# Mutating a nanobody against a Thermofilum SWIM-type domain

A tyrosine on a helix near the end of the target chain is the most distinctive residue of this site, met by side chains from all three binding loops of the starting nanobody. The target is a SWIM-type domain-containing protein from Thermofilum, possibly just one domain of it. All structures and binding outcomes here were computed, and none was tested by experiment.

Target sequence: MRRRDPSRQEVRETLRQAEKLVKDSLETAKTDSLSEAIRQLYQVFPKEQWLERAVTRYLLATVEEQSRHTWLVKGVPELGDKKAYYLVTQVGDKYECSCYNAPFGWTRRKNICTHIAAVMLYKRRRYIDEYISDENNDY

Starting nanobody: DVQLVESGGGVVQPGGSLRLSCVASGYTSDIIVMGWYRQAPGKEREKVAHIFSTGRTYYADSAKGRFTISRDESKNTVYLQMNSLRPEDTAAYYCRALQFGREEFYWGQGTLVTVSS

Folding the sequences together gives this model.
């Protein structure tokens, strides 16, 4: 069954949930993999509001892996998105998002967008789960 | 490529202590976790401990209470303090790391720890 678009109320509630989760993750030693991924991402990009929006996108299950280096991120109008989907790709250590292109993206901010941040959070959580699970015993 | 160089192994009597070090270099992105594994002769390699970039640690049951993993943020160095050593701790000890955005783990060459009278 495909997920339907979240209502405005669902997005607002999820944003409040994300704000609490980010605060708790940064202020406590929670051991779950999502909390660890949030802390790691903050170490690299210490921007709480940006991180809260990324966590919101993650909690709304907007990130869909297409390949090892390609993800679709479902647009959320209440977060300012105008497209139904955004394409995030990884080339080496760098990420690109289809919300940015030469004609319209020339003046965009130099910082990474929250679509990319949601993908980074998705990937970090997966790696952390693999490393702390019993299945992380391969050699 | 990430290179891991272990040091600090040696021969020690039961009840003694050793401190292993592992220095990471050549990384192009953050290293999200570093850890120690060991392999005794005739046995499978096993996890001993790991530490995330945030400082969070994990210990295998065999290490709890006796070993402490730590890191030096400024040098991407991880340490394993091993106290109350026993003959069953005799093994080659390997450093392992995961760099974000890469799909492979990196291994050191190992350092030998021998606990014997």
């Amino acid at each position: 069954m495909r997920r339907r678009d979240p209502s405005r109320q669902e997005v607002r509630e999820t944003l409040r949930q994300a704000e609490k989760l980010v605060k708790d993750s940064l202020e406590t030693a929670k051991t779950d993999s999502l909390s660890e991924a949030i802390r790691q991402l903050y170490q690299v990009f210490p921007k709480e509001q940006w991180l809260e929006r990324a966590v919101t996108r993650y909690l709304l299950a907007t990130v869909e892996e297409q390949s090892r280096h390609t993800w679709l991120v479902k647009g959320v109008p209440e977060l300012g998105d105008k497209k139904a989907y955004y394409l995030v790709t990884q080339v080496g250590d760098k990420y690109e998002c289809s919300c940015y292109n030469a004609p319209f993206g020339w003046t965009r901010r130099k910082n990474i967008c929250t679509h990319i941040a949601a993908v980074m959070l998705y990937k970090r959580r997966r790696y952390i789960d693999e490393y702390i699970s019993d299945e992380n015993n391969d050699y | 490529d990430v290179q891991l160089v272990e040091s600090g192994g040696g021969v020690v009597q039961p009840g003694g202590s050793l401190r292993l070090s592992c220095v990471a270099s050549g990384y192009t992105s953050d290293i999200i976790v570093m850890g120690w594994y060991r392999q005794a002769p005739g046995k499978e390699r096993e996890k001993v401990a790991h530490i995330f970039s945030t400082g969070r640690t994990y210990y295998a049951d065999s290490a709890k209470g006796r070993f402490t993993i730590s890191r030096d943020e400024s040098k991407n160095t991880v340490y394993l303090q091993m106290n109350s050593l026993r003959p069953e701790d005799t093994a080659a000890y390997y450093c392992r790391a995961l760099q974000f955005g890469r799909e492979e783990f990196y291994w050191g060459q190992g350092t030998l720890v021998t606990v014997s009278s």

Numbering runs sequentially along each chain, without an antibody scheme. The tyrosine is target Y131, and it initially lay against binder V33, H50 and F105. Binder F52 covered target E36, I128 and I132, while the CDR3 loop reached target Y127, K123 and R124 and the polar residues R68, Q90 and D93. Each round mutated the best design so far, called the current lead.

Round 1. R102L, in CDR3, left predicted binding about the same. The arginine had formed a salt bridge with target D93, whereas leucine only grazed target H69 and Q90. The bridge apparently contributed little, as is common when charges pair near solvent. The starting design remained the current lead.

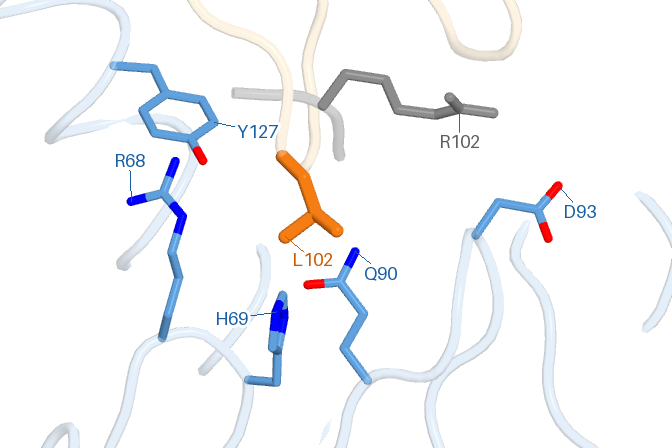
R102L near target R68, H69, Q90 and D93, with the old side chain gray, the new one orange and target residues blue. Here and below, any dashes link polar atoms that lie close in one sampled model; some don't hold up in repeat predictions, and the text doesn't count them.

Round 2. With G101A, in CDR3, predicted affinity increased. Alanine kept glycine's backbone hydrogen bond to target Q90 and added packing against target D93. Binder E103 also gained a salt bridge to target K123 and a hydrogen bond to target Y127, although binder R56 now sat near the like-charged target R39. The methyl group may have filled a small gap and steadied the loop. This became the current lead.

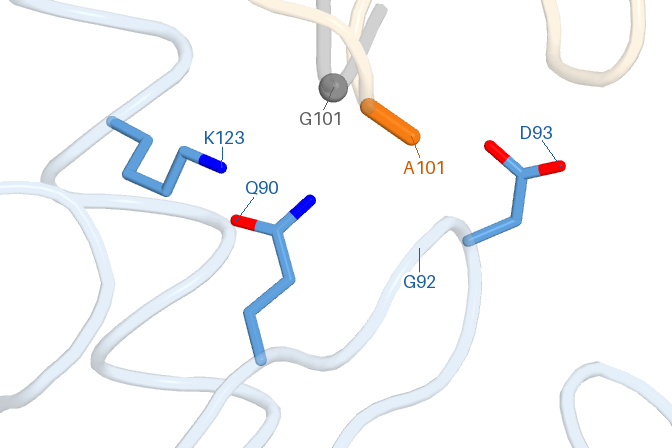
G101A beside target Q90, G92, D93 and K123.

Round 3. T28R in CDR1 and R56Q in CDR2 together ranked lower. Position 28 traded a hydrogen bond to target D93 for simple packing. R56 had rested on target T31 and hydrogen-bonded to its backbone, but glutamine merely brushed that area. Either loss could have been responsible, and neither mutation was kept.

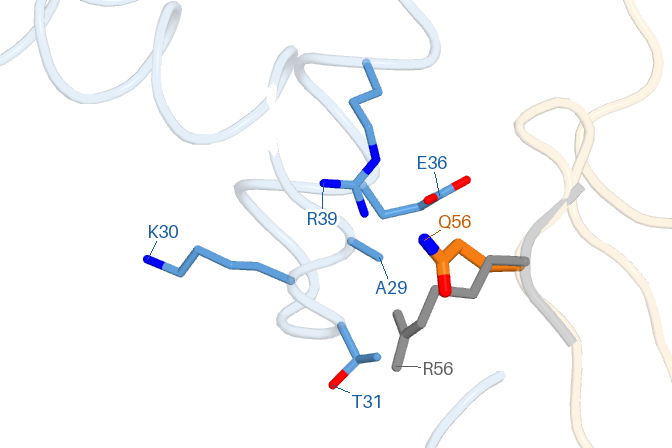
R56Q among target A29, T31, E36 and R39.

Round 4. R56D was predicted to weaken binding greatly. Arginine had held target T31, while the aspartate variant gave no reliable model of the complex. An acid might seem a good partner for target R39, but target E36 is also close and may have repelled it. The current lead stood.

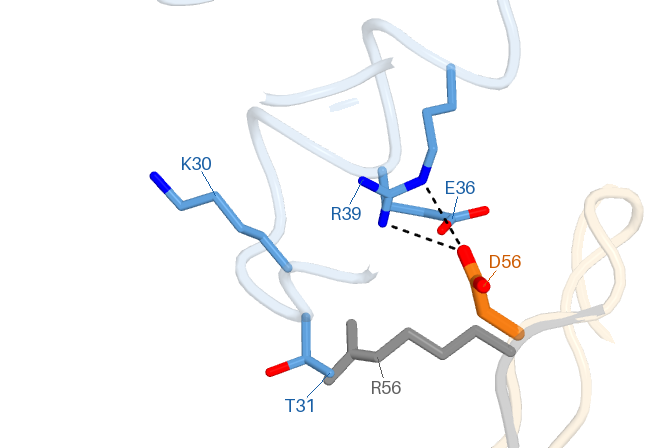
R56D with target T31, E36 and R39.

Round 5. Combining R96S and F100N, both in CDR3, made predicted binding much weaker. R96 had only skimmed target Y131, N136 and N137, whereas F100 had packed against target Y95, M120, K123, R124 and Y127. The variant could not be placed confidently and was dropped. A small polar asparagine plausibly covers that surface poorly, though the serine may share the blame.

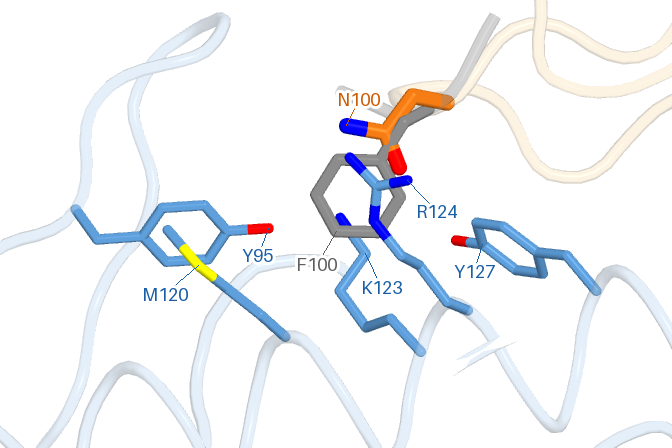
F100N facing target Y95, M120, K123, R124 and Y127.

Round 6. R56N was expected to reduce affinity. Asparagine gave up arginine's hold on target T31 and hydrogen-bonded to target E36 instead. That bond and the relief of repulsion from target R39 were evidently not enough compensation, so arginine stayed.

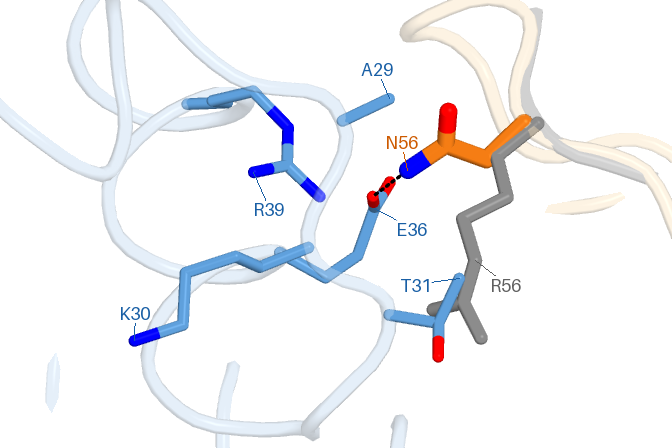
R56N near target T31, E36 and R39.

Round 7. R56T with the CDR3 mutation Q99N ranked far higher. Threonine left target T31 and hydrogen-bonded to both E36 and R39, a pair that suits a neutral hydroxyl able to donate and accept. Position 99 had no lasting target contact before or after. Binder I32 gained packing on target I128, the binder G35 backbone bonded to target Y131, and binder K47 reached the backbone of target I132. Meanwhile, binder D30 lost its salt bridge to target R124, and binder S53 its bonds to target Q43. The contacts point to threonine, but an indirect effect of N99 cannot be excluded. Both entered the current lead.

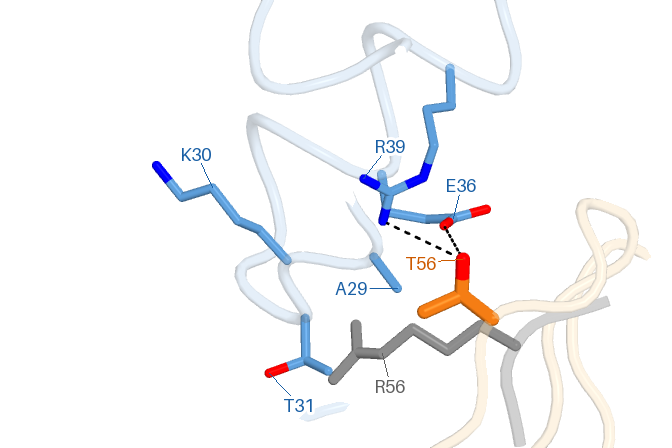
R56T alongside target T31, E36 and R39.

Round 8. Predicted affinity fell sharply with V33L in CDR1 and F100G in CDR3. Valine had packed on target Y131 and phenylalanine on target K123, R124 and Y127, but no dependable pose emerged once both were replaced. Glycine removes that cover and loosens the loop, while leucine may have crowded Y131. The pair was discarded with its effects unseparated.

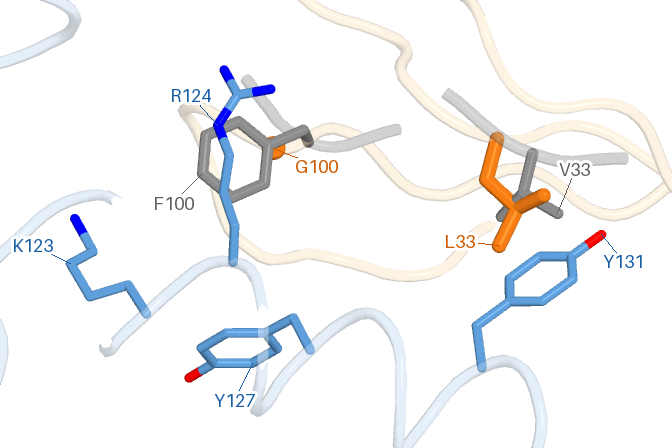
F100G and V33L with target K123, R124, Y127 and Y131.

Round 9. F52Q, in CDR2, gave far weaker predicted binding. Glutamine still touched target E36 and I132 but lost phenylalanine's contact with I128. The contacts that binder I32, G35 and K47 had gained in round 7 disappeared, and those of D30 and S53 returned. The two target isoleucines probably favor a broad nonpolar partner, and F52 was retained.

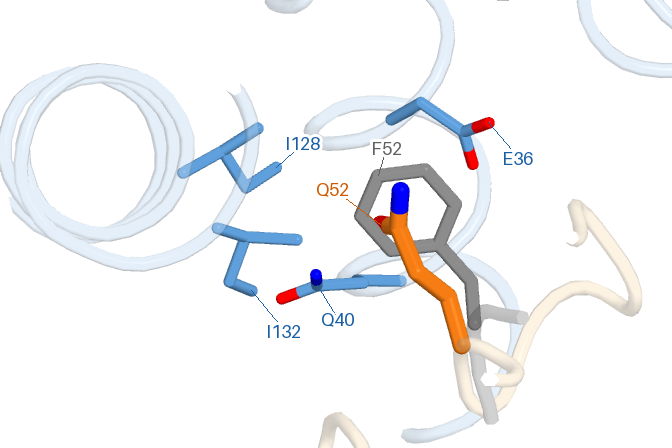
F52Q against target E36, Q40, I128 and I132.

Round 10. The CDR3 pair A97V and L98P ranked much lower. Position 97 lost its faint contact with target Y131, while proline packed on target Y127 and Y131 as leucine had. Elsewhere, binder I32 left target I128 and binder E103 lost a hydrogen bond to target H69. The local contacts explain little, though proline or the branched valine may have distorted the base of the loop. Neither was carried forward.

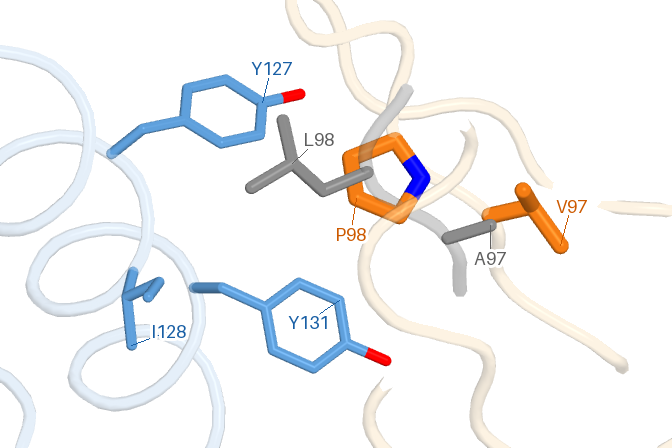
L98P and A97V near target Y127, I128 and Y131.

Round 11. I32L and V33A, both in CDR1, were expected to reduce affinity substantially. Leucine kept isoleucine's contact with target Q40 but missed I128, and alanine met target Y131 with a smaller side chain than valine. Binder T56 also lost its hydrogen bond to target R39. Even conservative swaps may loosen closely fitted packing, and the current lead was unchanged.

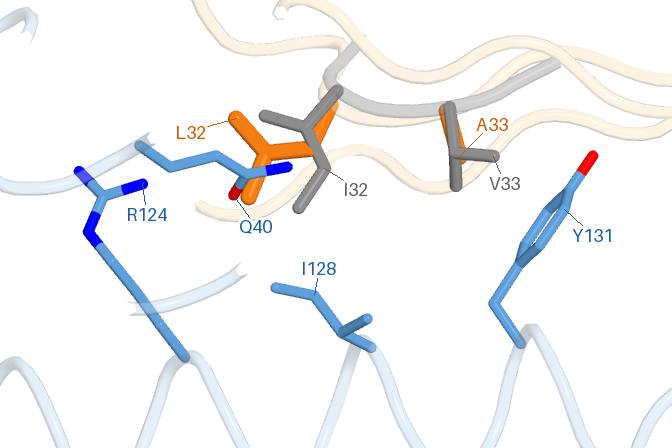
I32L and V33A with target Q40, R124, I128 and Y131.

Round 12. Predicted affinity decreased with R96L and L98D in CDR3. Leucine at 96 packed on target Y131 but lacked the backbone hydrogen bond that R96 now made to it. Aspartate at 98 bonded to Y131 and lost leucine's packing on target Y127. The nanobody shifted, pulling binder I32 off target Q40 and I128. New bonds from binder K47 to the target backbone apparently did not make up the difference, and the pair was set aside.

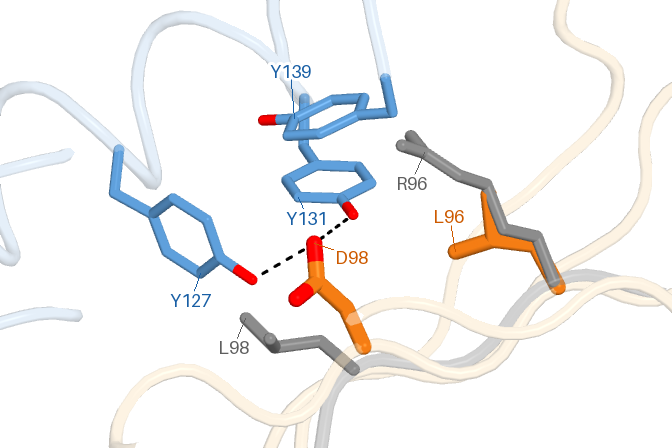
R96L and L98D near target Y127, Y131 and Y139, with the old binder laid onto the new pose.

Round 13. R96S alone was predicted to weaken binding markedly. Serine hydrogen-bonded to target Y131 but lost arginine's packing against it, and binder F105 moved from target Y127 to N136. In this design, the long side chain may have helped seat both Y131 and the neighboring CDR3 residues. R96 remained.

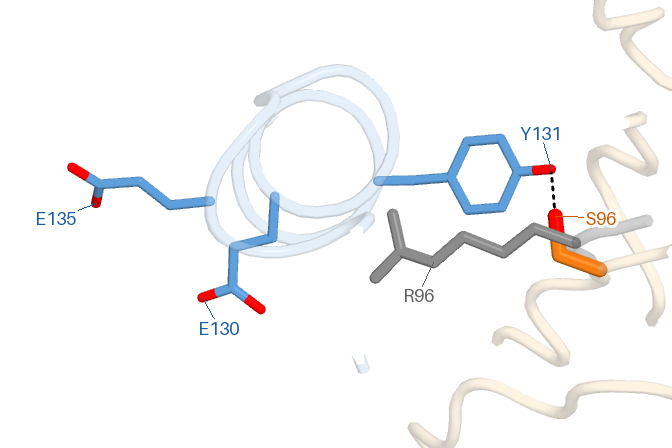
R96S beside target E130, Y131 and E135.

Round 14. R96I also ranked far lower. Isoleucine scarcely reached target Y131, losing both the packing and the backbone bond of arginine. Binder K47 and H50 formed hydrogen bonds to Y131, but binder G35 lost its own and binder I32 left target I128. Nonpolar bulk alone seemed unable to preserve the arrangement, and the mutation was dropped.

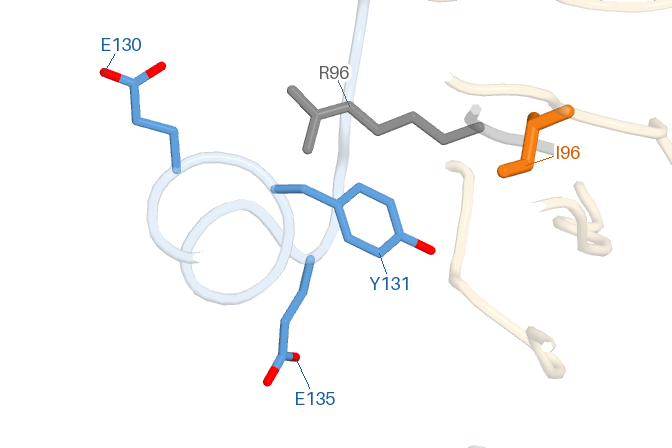
R96I next to target E130, Y131 and E135.

Round 15. F100I was expected to enhance affinity. Isoleucine kept phenylalanine's packing on target K123, R124 and Y127 and added a backbone hydrogen bond to K123. Binder A101 regained its backbone bond to target Q90, although binder E103 lost a salt bridge to target R68 and binder D30 approached the like-charged target D93. A compact nonpolar side chain may have let the loop settle closer. This became the current lead.

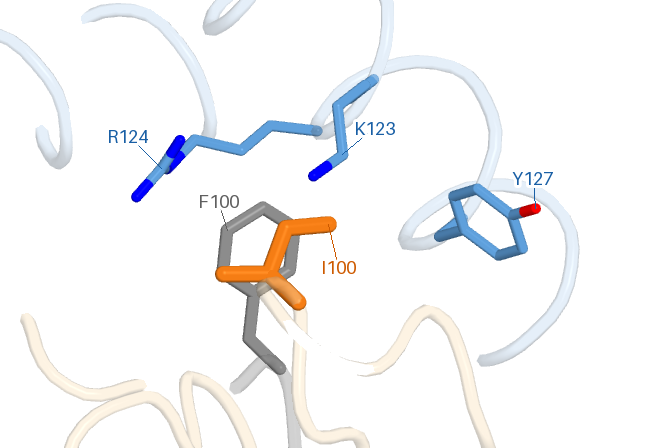
F100I against target K123, R124 and Y127.

Round 16. D30E in CDR1, together with R96S, left predicted affinity essentially unchanged. Glutamate remained near the like-charged target D93 and now packed on it. Serine both hydrogen-bonded to target Y131 and packed against it, and that retained packing may explain the contrast with round 13. Whether E30 or the inherited I100 made serine tolerable was unresolved. Neither mutation was adopted.

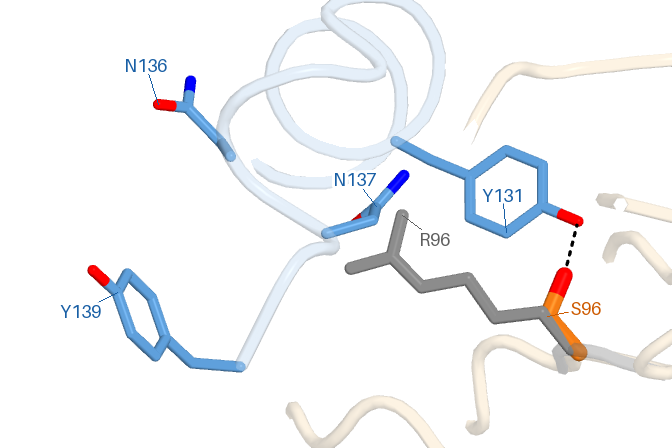
R96S with target Y131, N136, N137 and Y139.

Round 17. Predicted binding was weaker with G35A, at the end of CDR1. Glycine's backbone had hydrogen-bonded to target Y131, whereas alanine made only glancing contact. Binder A101 also lost its packing on target D93, and new contacts elsewhere did not offset the losses. The methyl group probably kept the tyrosine from the backbone, so glycine stayed.

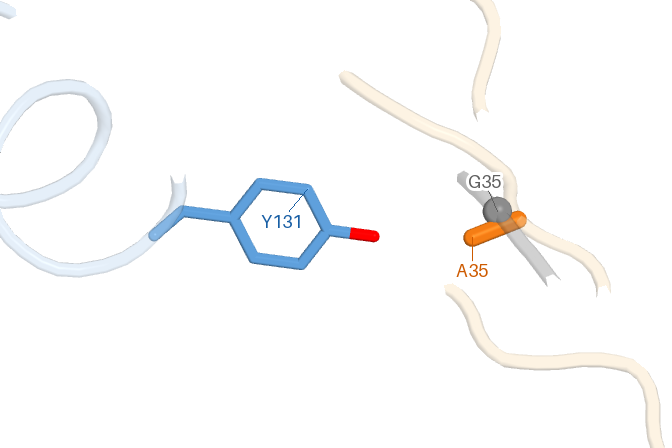
G35A beside target Y131.

Round 18. E104R, in CDR3, ranked about level with the current lead. Glutamate's salt bridge to target R68 gave way to a marginal contact, and binder R45 lost its packing on target Y139. Even charge reversal was tolerated, suggesting that this pairing mattered little. E104 was retained.

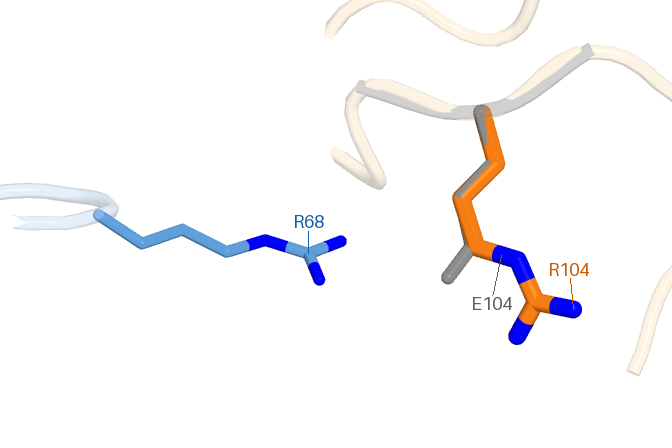
E104R near target R68.

The best design overall came from round 15 and carried R56T, Q99N, F100I and G101A. It ranked far higher than the starting nanobody, with a confidently modelled interface.

Final nanobody: DVQLVESGGGVVQPGGSLRLSCVASGYTSDIIVMGWYRQAPGKEREKVAHIFSTGTTYYADSAKGRFTISRDESKNTVYLQMNSLRPEDTAAYYCRALNIAREEFYWGQGTLVTVSS

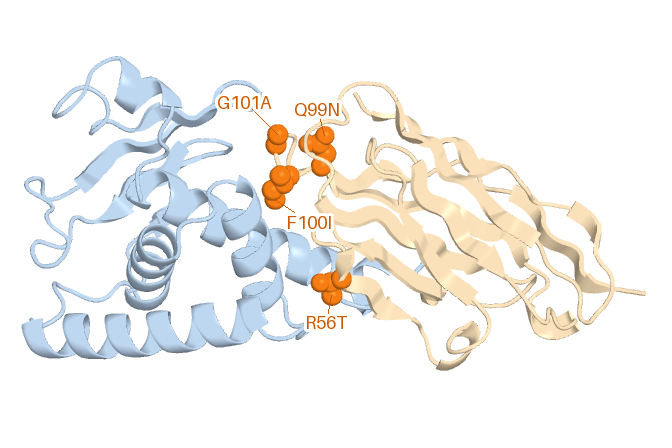
The final complex, with the target pale blue, the binder pale orange and side chains that differ from the start as orange spheres.

The predictions favor a binder that closely fits the target helix bearing Y127, I128, Y131 and I132. Around target Y131, they favor glycine at binder 35 to leave the backbone accessible and arginine at 96, although serine was tolerated in one combination. Target I128 and I132 appear to want the nonpolar ring of binder F52. Binder I32, V33 and L98 complete this packing and are best preserved, though they were changed only in pairs.

On either side, the predictions favor isoleucine at binder 100 against target K123, R124 and Y127, alanine at 101 against target D93, and threonine at 56 beside target E36 and R39, the last tested only with N99. They disfavor aspartate or asparagine at 56, glutamine at 52, isoleucine at 96 and alanine at 35, along with the combinations that placed proline at 98 or glycine or asparagine at 100. The salt bridges from binder 102 and 104 each appeared dispensable.